# Shaping a minibinder for ribosomal protein uL11c

Let's begin with a leucine. It sits near the end of a helix in our target, the large ribosomal subunit protein uL11c, and offers a binder both a greasy side chain and a backbone open to hydrogen bonding.

Here is the target: MILKILTIIKLELIAGKATPMPPIGPALGQYGLDISKFCKEYNNQTSTQSNTVIPVEITIFENRTFSFILKTPPTSQLLLKAAKIIKGSSEPNQKVVGSISHETLNKIVLVKLLDLNTKNLNSAYNIILGTAKNMGITVLD

And here is our starting minibinder, 94 residues long: SMPRQVLDIFEKLEPHEKHRFMHKLVNNPKRPFARNLLEQTGALSAEEFRSFMERMFELAKDDPGLMYRLQRFVRQLEGYADPEQRRILREIFQ

Predicted structure:
Amino acid sequence: MILKILTIIKLELIAGKATPMPPIGPALGQYGLDISKFCKEYNNQTSTQSNTVIPVEITIFENRTFSFILKTPPTSQLLLKAAKIIKGSSEPNQKVVGSISHETLNKIVLVKLLDLNTKNLNSAYNIILGTAKNMGITVLD
Amino acid sequence: SMPRQVLDIFEKLEPHEKHRFMHKLVNNPKRPFARNLLEQTGALSAEEFRSFMERMFELAKDDPGLMYRLQRFVRQLEGYADPEQRRILREIFQ
Repeated sequence: MILKILTIIKLELIAGKATPMPPIGPALGQYGLDISKFCKEYNNQTSTQSNTVIPVEITIFENRTFSFILKTPPTSQLLLKAAKIIKGSSEPNQKVVGSISHETLNKIVLVKLLDLNTKNLNSAYNIILGTAKNMGITVLD
Repeated sequence: SMPRQVLDIFEKLEPHEKHRFMHKLVNNPKRPFARNLLEQTGALSAEEFRSFMERMFELAKDDPGLMYRLQRFVRQLEGYADPEQRRILREIFQ
């Protein structure tokens, strides 16, 4: 039997550090969910991504159960982290501020792929490459 | 082939990245890329297909909600799968 969705809640949480305190407790408590179960599952799924804010979309069903998905960070954030820089170029056409390998770019492409409205890897690759270029990040073998 | 390229990149991902990709895939089978991937499942060897599906099962085995969605995804995949791939799915998910 297909469960009917009661509501969808979006939260921005720090990886591995979800607790029943605000904002999680009030947001989920009004629906009678098992807040501790959510925190345990979220922390388990995000345990390797310390110090990163990972947005979550929580689907609440009529039977007071939930499922959730972790949202992928924006492409620019993934590229900055991969290039090990804090900020993109203010003049990307004239100044390269970082580089990433082709392999690293392909990983970012796959991670973002289902967020894009493309049907193949080449289209997704070109979109992500364009974002990197606009930030002053080059691809080196 | 596109499915093999996807698999090659997927195997190099960190565990949390693998989990996120798989979760998105099984929950969004109608996205253009997901449909294209399902339609091309026959390009994978039996060994590649088994390895990938075993990884999906391991990801979901301790999460009943994800396992439910994965089993629905597997039913859609069976429509594109060849006989050996269907046998592999039965072995893993039955």

Every structure and binding outcome here is computed, not measured.

That leucine is target L114, and binder F21, K24, L25, R31 and F33 gather around it. Nearby, the binder's first helix lies against target K107, L110 and L121, while its second reaches toward a target strand carrying I69. Each candidate is made from the best design so far, our baseline, and compared with it.

## The helical face around target L110

Variant V6S/F21L behaves, in prediction, as a severely compromised binder. In the baseline, V6 on the binder's first helix touches target L110 and L121, and F21 on its second touches L110 and L114. The candidate cannot be placed reliably on the target. Both substitutions remove nonpolar surface, a plausible cause, but we cannot divide the blame.

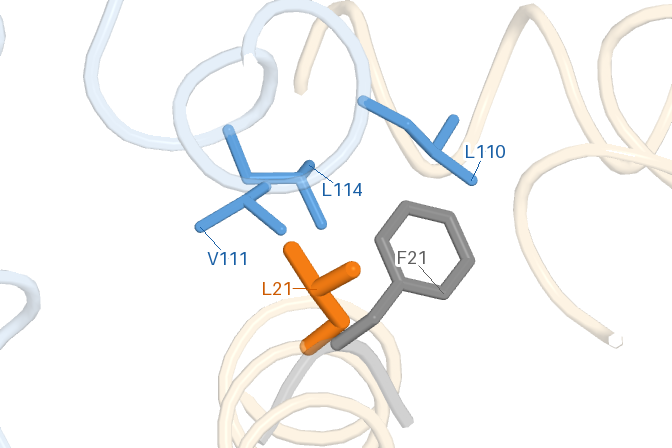
F21L, overlaid on the earlier pose, with the old side chain in gray, the new in orange, and target L110, V111 and L114 in blue. Each close-up shows one of several predicted models, with close polar atoms joined by dashes; some don't hold up in repeat predictions, and the text doesn't count them.

The computed binding call for L13Y is a large loss. Binder L13, in the loop between the first two helices, rests against target K107 and L110. With tyrosine there is no dependable pose to inspect, but perhaps the larger, polar-tipped ring cannot fit where leucine does.

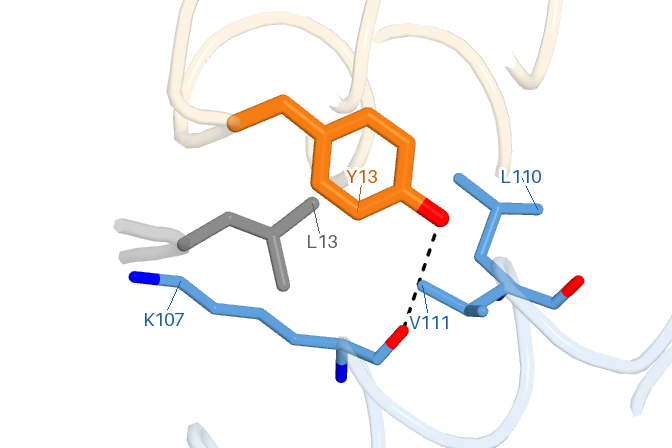
L13Y beside target K107, L110 and V111.

With F21A, the complex is predicted to form far less readily. Again no trustworthy pose emerges, but now binder position 21 changes alone. Alanine's methyl group presumably cannot cover target L110 and L114 as the ring does. Our starting design remains the baseline.

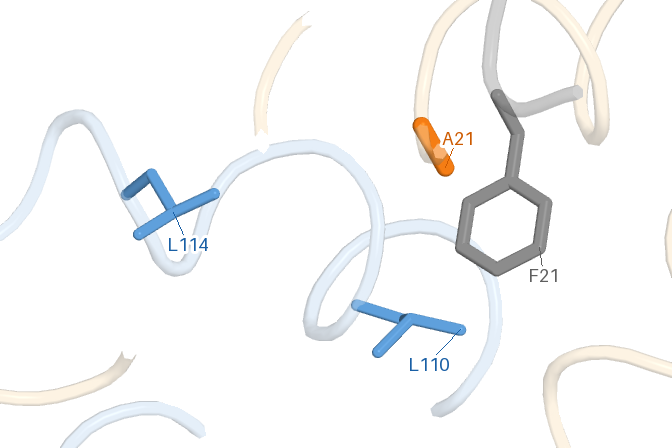
F21A beside target L110 and L114.

## The second helix and its neighbors

We compare H16Y/P32N with the baseline, and its predicted binding is far worse. Binder H16, early in the second helix, originally touches target Q49, and P32, in the third, touches target K119. Tyrosine might crowd its neighbors, or losing proline might loosen the backbone. With paired substitutions and no reliable pose, we cannot tell.

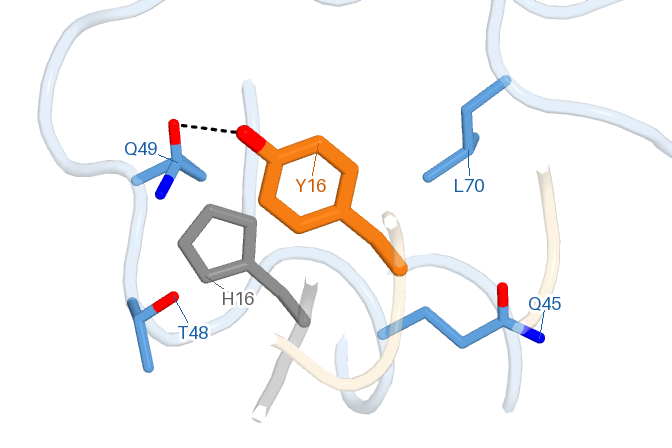
H16Y among target Q45, T48, Q49 and L70.

We would expect H16Q/E17D to bind more tightly than the baseline. Both binder positions keep their partners, 16 against target Q49 and 17 against target V111. Elsewhere, binder K24 gains a hydrogen bond to the backbone of target V111 and binder F33 reaches target N120, while binder M2 and V6 leave target L121. The helix may be settling more comfortably, though neither substitution can claim the credit alone. We carry both forward.

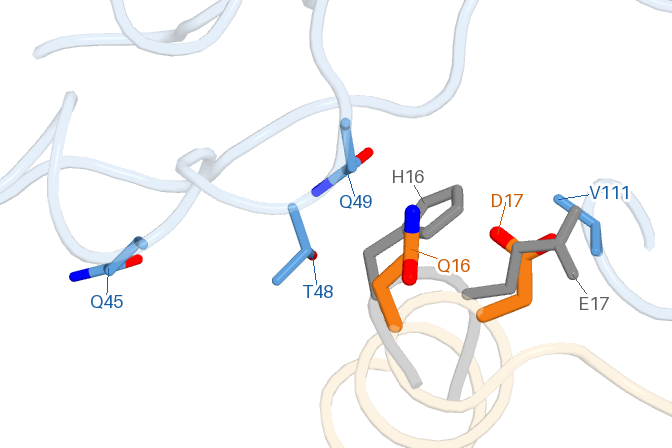
H16Q/E17D with target Q45, T48, Q49 and V111.

The modelled grip of K12N/K24H is looser than before. In the binder's first helix, N12 keeps the backbone hydrogen bond to target K107 but loses touch with E103. In the second, H24 still meets target L114 but gives up lysine's salt bridge with D115 and its hydrogen bonds to T72 and the V111 backbone. Histidine is shorter and mostly uncharged, which could explain the loss, although K12N may contribute. We keep both lysines.

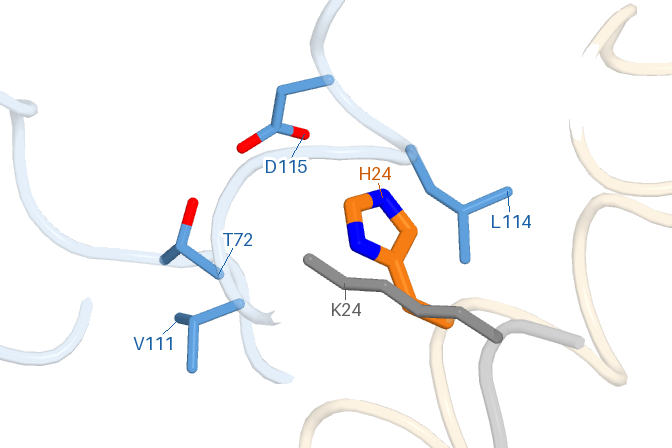
K24H with target T72, V111, L114 and D115.

## Facing the target's strands

Variant H19R behaves as a binder roughly equivalent to the baseline in predicted strength. Neither histidine nor arginine at this second-helix position holds a lasting contact with the target, so the added reach and charge apparently go unused. The baseline stands.

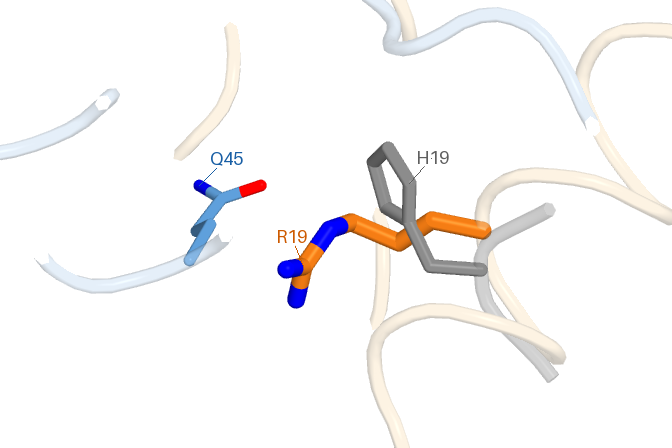
H19R near target Q45, with the old binder overlaid on the new pose.

The computed binding call for P64I is essentially no change. Proline, in the binder's fifth helix, has no consistent partner in this baseline, whereas isoleucine lies against target L3 and F61. That is a sensible nonpolar pairing, and the contacts don't explain why it earns nothing. We leave it behind.

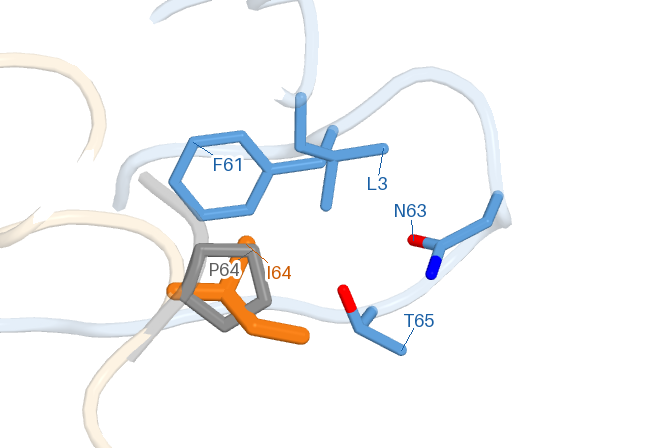
P64I near target L3, F61, N63 and T65, with the old binder overlaid on the new pose.

With R69Y, the complex is predicted to form more readily. Arginine at this fifth-helix position has no regular partner, but tyrosine settles against target I69, a reasonable surface for an aromatic ring. Binder Q16 also gains hydrogen bonds to target Q45 and the F68 backbone, and binder V6 returns to target L121. Binder M2 and L25 lose target N120 and L114, respectively. The benefit may therefore come partly from a shift in how the binder sits. R69Y joins the baseline.

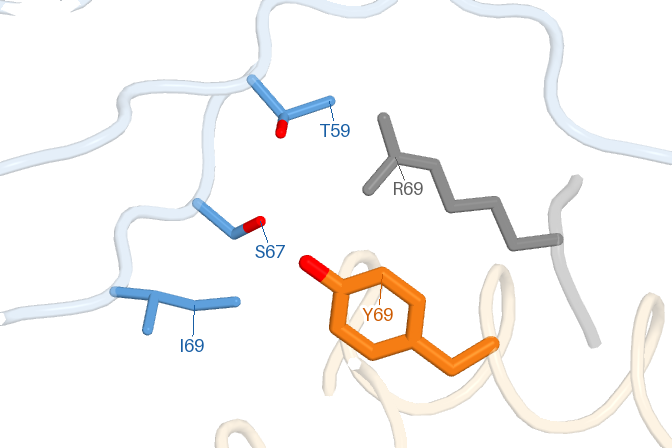
R69Y near target T59, S67 and I69, with the old binder overlaid on the new pose.

Now we compare H19R with this new baseline, and its predicted binding is better. Binder H19 only grazes target S67, F68 and I69. Arginine hydrogen bonds to S67 and the F68 backbone, and lies along I69. Some contacts go: the backbone hydrogen bond from binder K12 to target K107, and the bond from binder Q71 to the target L3 backbone.

Notice that this same substitution is neutral without R69Y. Our inference is that the tyrosine helps bring the strand within arginine's reach. We carry H19R forward.

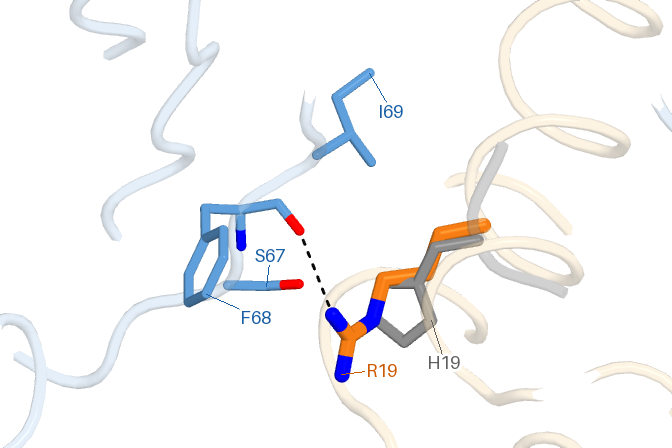
H19R beside target S67, F68 and I69.

## The target backbone from S67 to T72

We would expect R20L to bind more weakly than the baseline. R20, on the binder's second helix, hydrogen bonds to the backbone of target L70 and K71 and leans on L70 and T72. Leucine keeps only the T72 contact, and binder Q16 loses its bonds to target Q45 and the L70 backbone. Exposed backbone seems to call for a hydrogen bond donor, which leucine's side chain lacks.

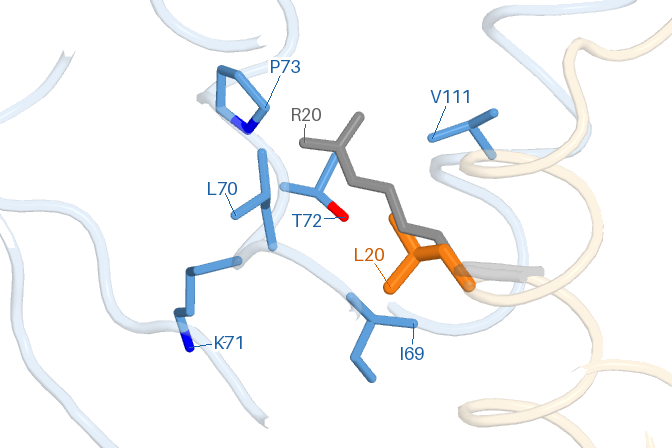
R20L with target I69 through P73 and V111.

The modelled grip of R19F is far looser than before. Phenylalanine still touches target S67 and I69, but cannot make arginine's hydrogen bonds to S67 and the F68 backbone. Binder Q16 also loses its bonds to target Q45 and L70, along with its I69 contact. Covering this strand appears to be a poor replacement for bonding to it. Both arginines stay.

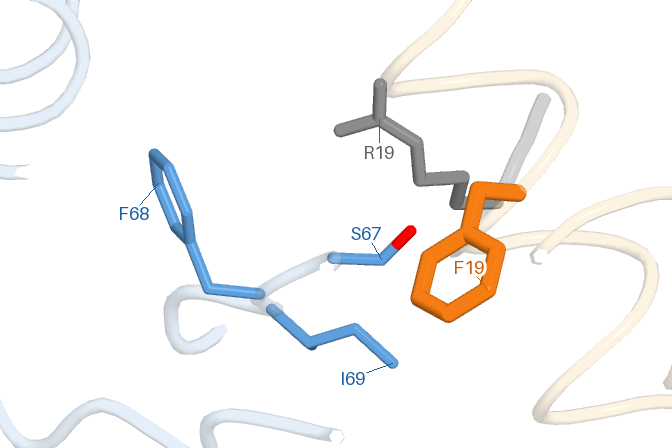
R19F beside target S67, F68 and I69.

## Around target L114

We compare F21Y with the baseline, and its predicted binding is about equivalent. The binder's tyrosine covers target L110 and L114 just as phenylalanine does. Set beside the alanine result, this suggests that the broad ring matters and the hydroxyl is simply tolerated. We retain F21.

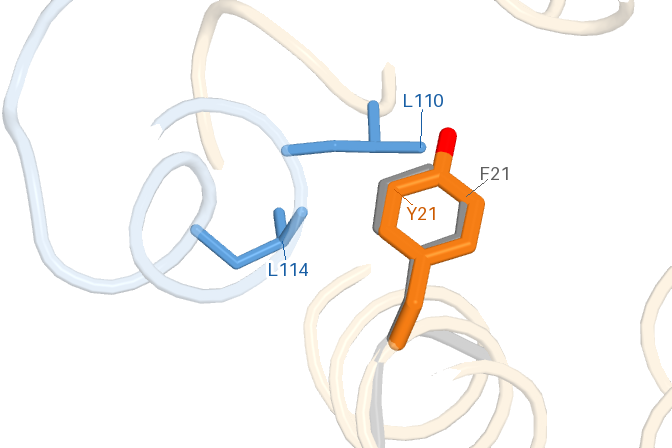
F21Y beside target L110 and L114.

Variant R31V behaves, in prediction, much like the baseline. R31, in a binder loop, touches target L114 and hydrogen bonds to its backbone, while valine merely brushes L114 and L116. So a hydrogen bond can appear in a model and seemingly contribute little. The baseline is unchanged.

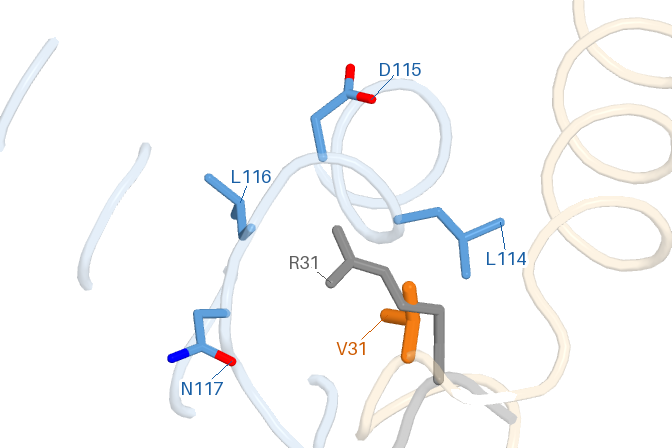
R31V near target L114, D115, L116 and N117.

## From the strand edge across to target L121

The computed binding call for R20H is a loss. Histidine touches target T72 but makes none of arginine's bonds to the L70 and K71 backbone. Binder Q16 again loses its hydrogen bonds to target Q45 and L70. Histidine can donate a hydrogen bond, so the missing ingredient may be reach or charge.

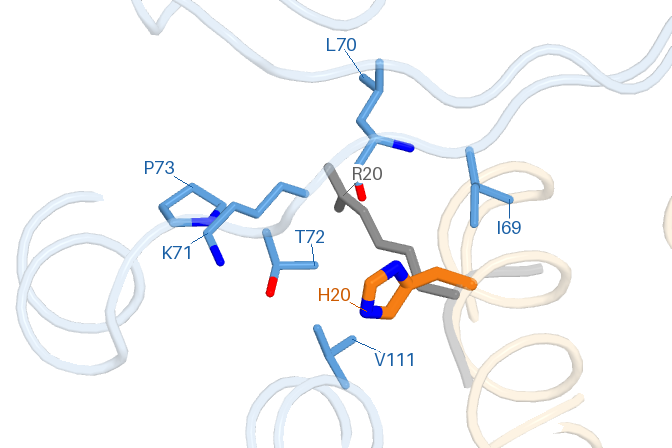
R20H with target I69 through P73 and V111.

With R19V/L25V, the complex is predicted to form less readily. Binder V19 only skims target S67 and I69, with arginine's hydrogen bonds gone, and binder Q16 loses its bonds to target Q45 and F68. Farther along the second helix, V25 meets target L114, which L25 hardly reaches in the baseline. Position 19 is the natural suspect, given R19F, but this pair doesn't isolate it.

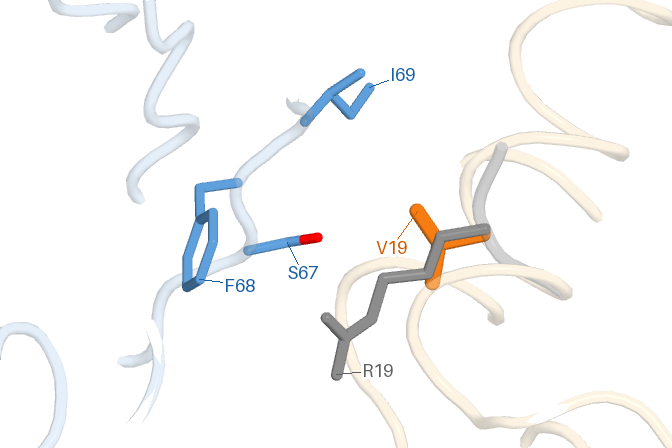
R19V beside target S67, F68 and I69.

We compare R20Y with the same baseline, and its predicted binding is worse. Tyrosine finds partners, hydrogen bonding to target T72 and resting against T72 and V111. Yet arginine's bonds to the L70 and K71 backbone disappear, as do those from binder Q16 to the target F68 and L70 backbone. The new contacts apparently don't repay that cost, and R20 stays.

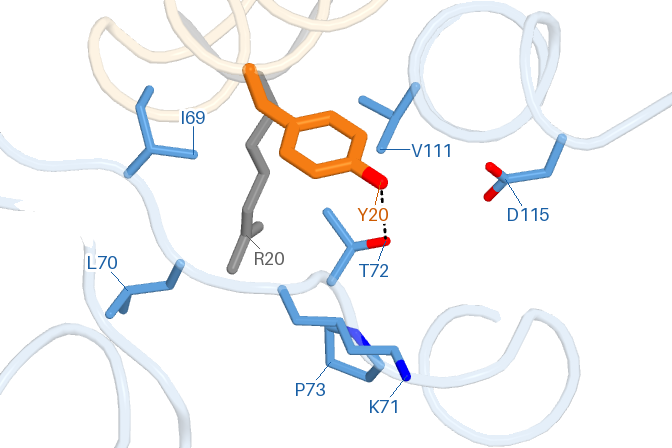
R20Y with target I69 through P73, V111 and D115.

We would expect V6K to bind more weakly than the baseline. Valine, on the binder's first helix, sits against target L121, whereas lysine only grazes target L110. Binder F33 also loses target N120. A long, charged side chain is probably a poor match for these leucines, and we keep the valine.

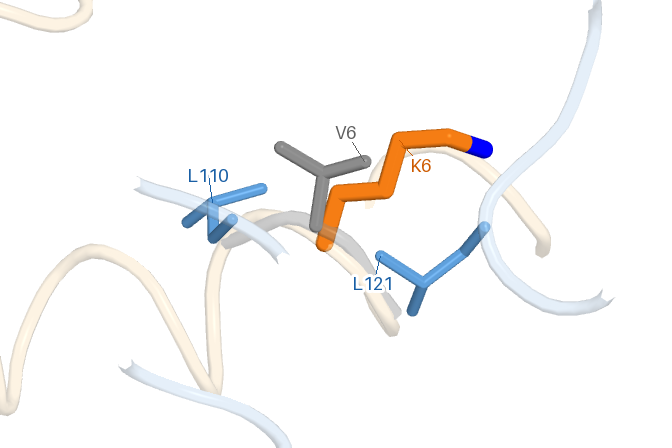
V6K near target L110 and L121.

## The whole interface

The best design overall carries H16Q/E17D/H19R/R69Y. Its predicted binding is far better than that of the starting design, and its interface is modelled with confidence.

Here is its sequence: SMPRQVLDIFEKLEPQDKRRFMHKLVNNPKRPFARNLLEQTGALSAEEFRSFMERMFELAKDDPGLMYYLQRFVRQLEGYADPEQRRILREIFQ

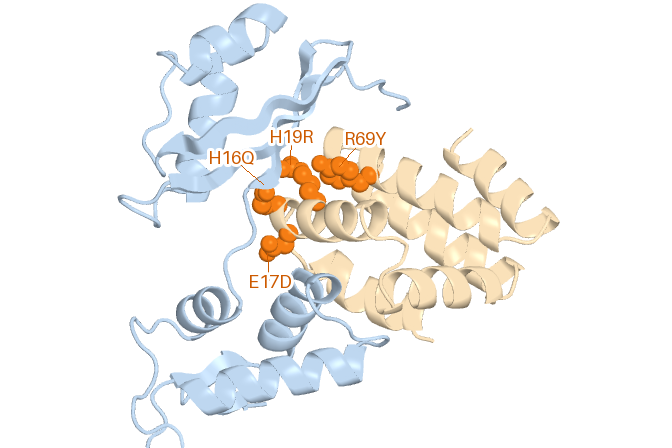
The final complex, with the target in pale blue, the binder in pale orange, and the H16Q/E17D/H19R/R69Y side chains as orange spheres.

So what does this target want? Over its leucines, L110, L114 and L121, the predictions favor nonpolar side chains of suitable size: valine at binder position 6, leucine at 13, and an aromatic ring at 21. Beside that patch, they favor keeping binder K24 opposite target D115, though that evidence comes from a paired substitution.

Along target S67 through K71, they favor long hydrogen bond donors that reach the backbone: arginine at binder positions 19 and 20, accompanied by Q16, whose benefit we see only together with D17. They also favor tyrosine at binder position 69. Its own contact with target I69 is not a steady feature of the final model, but R19 helps only once it is present.

The predictions argue against putting lysine at binder position 6, enlarging 13 to tyrosine, stripping the ring from 21, or trading the arginines at 19 and 20 for nonpolar or ring-bearing side chains. The binder they favor covers the target's leucines with nonpolar surface and meets its exposed backbone with hydrogen bonds.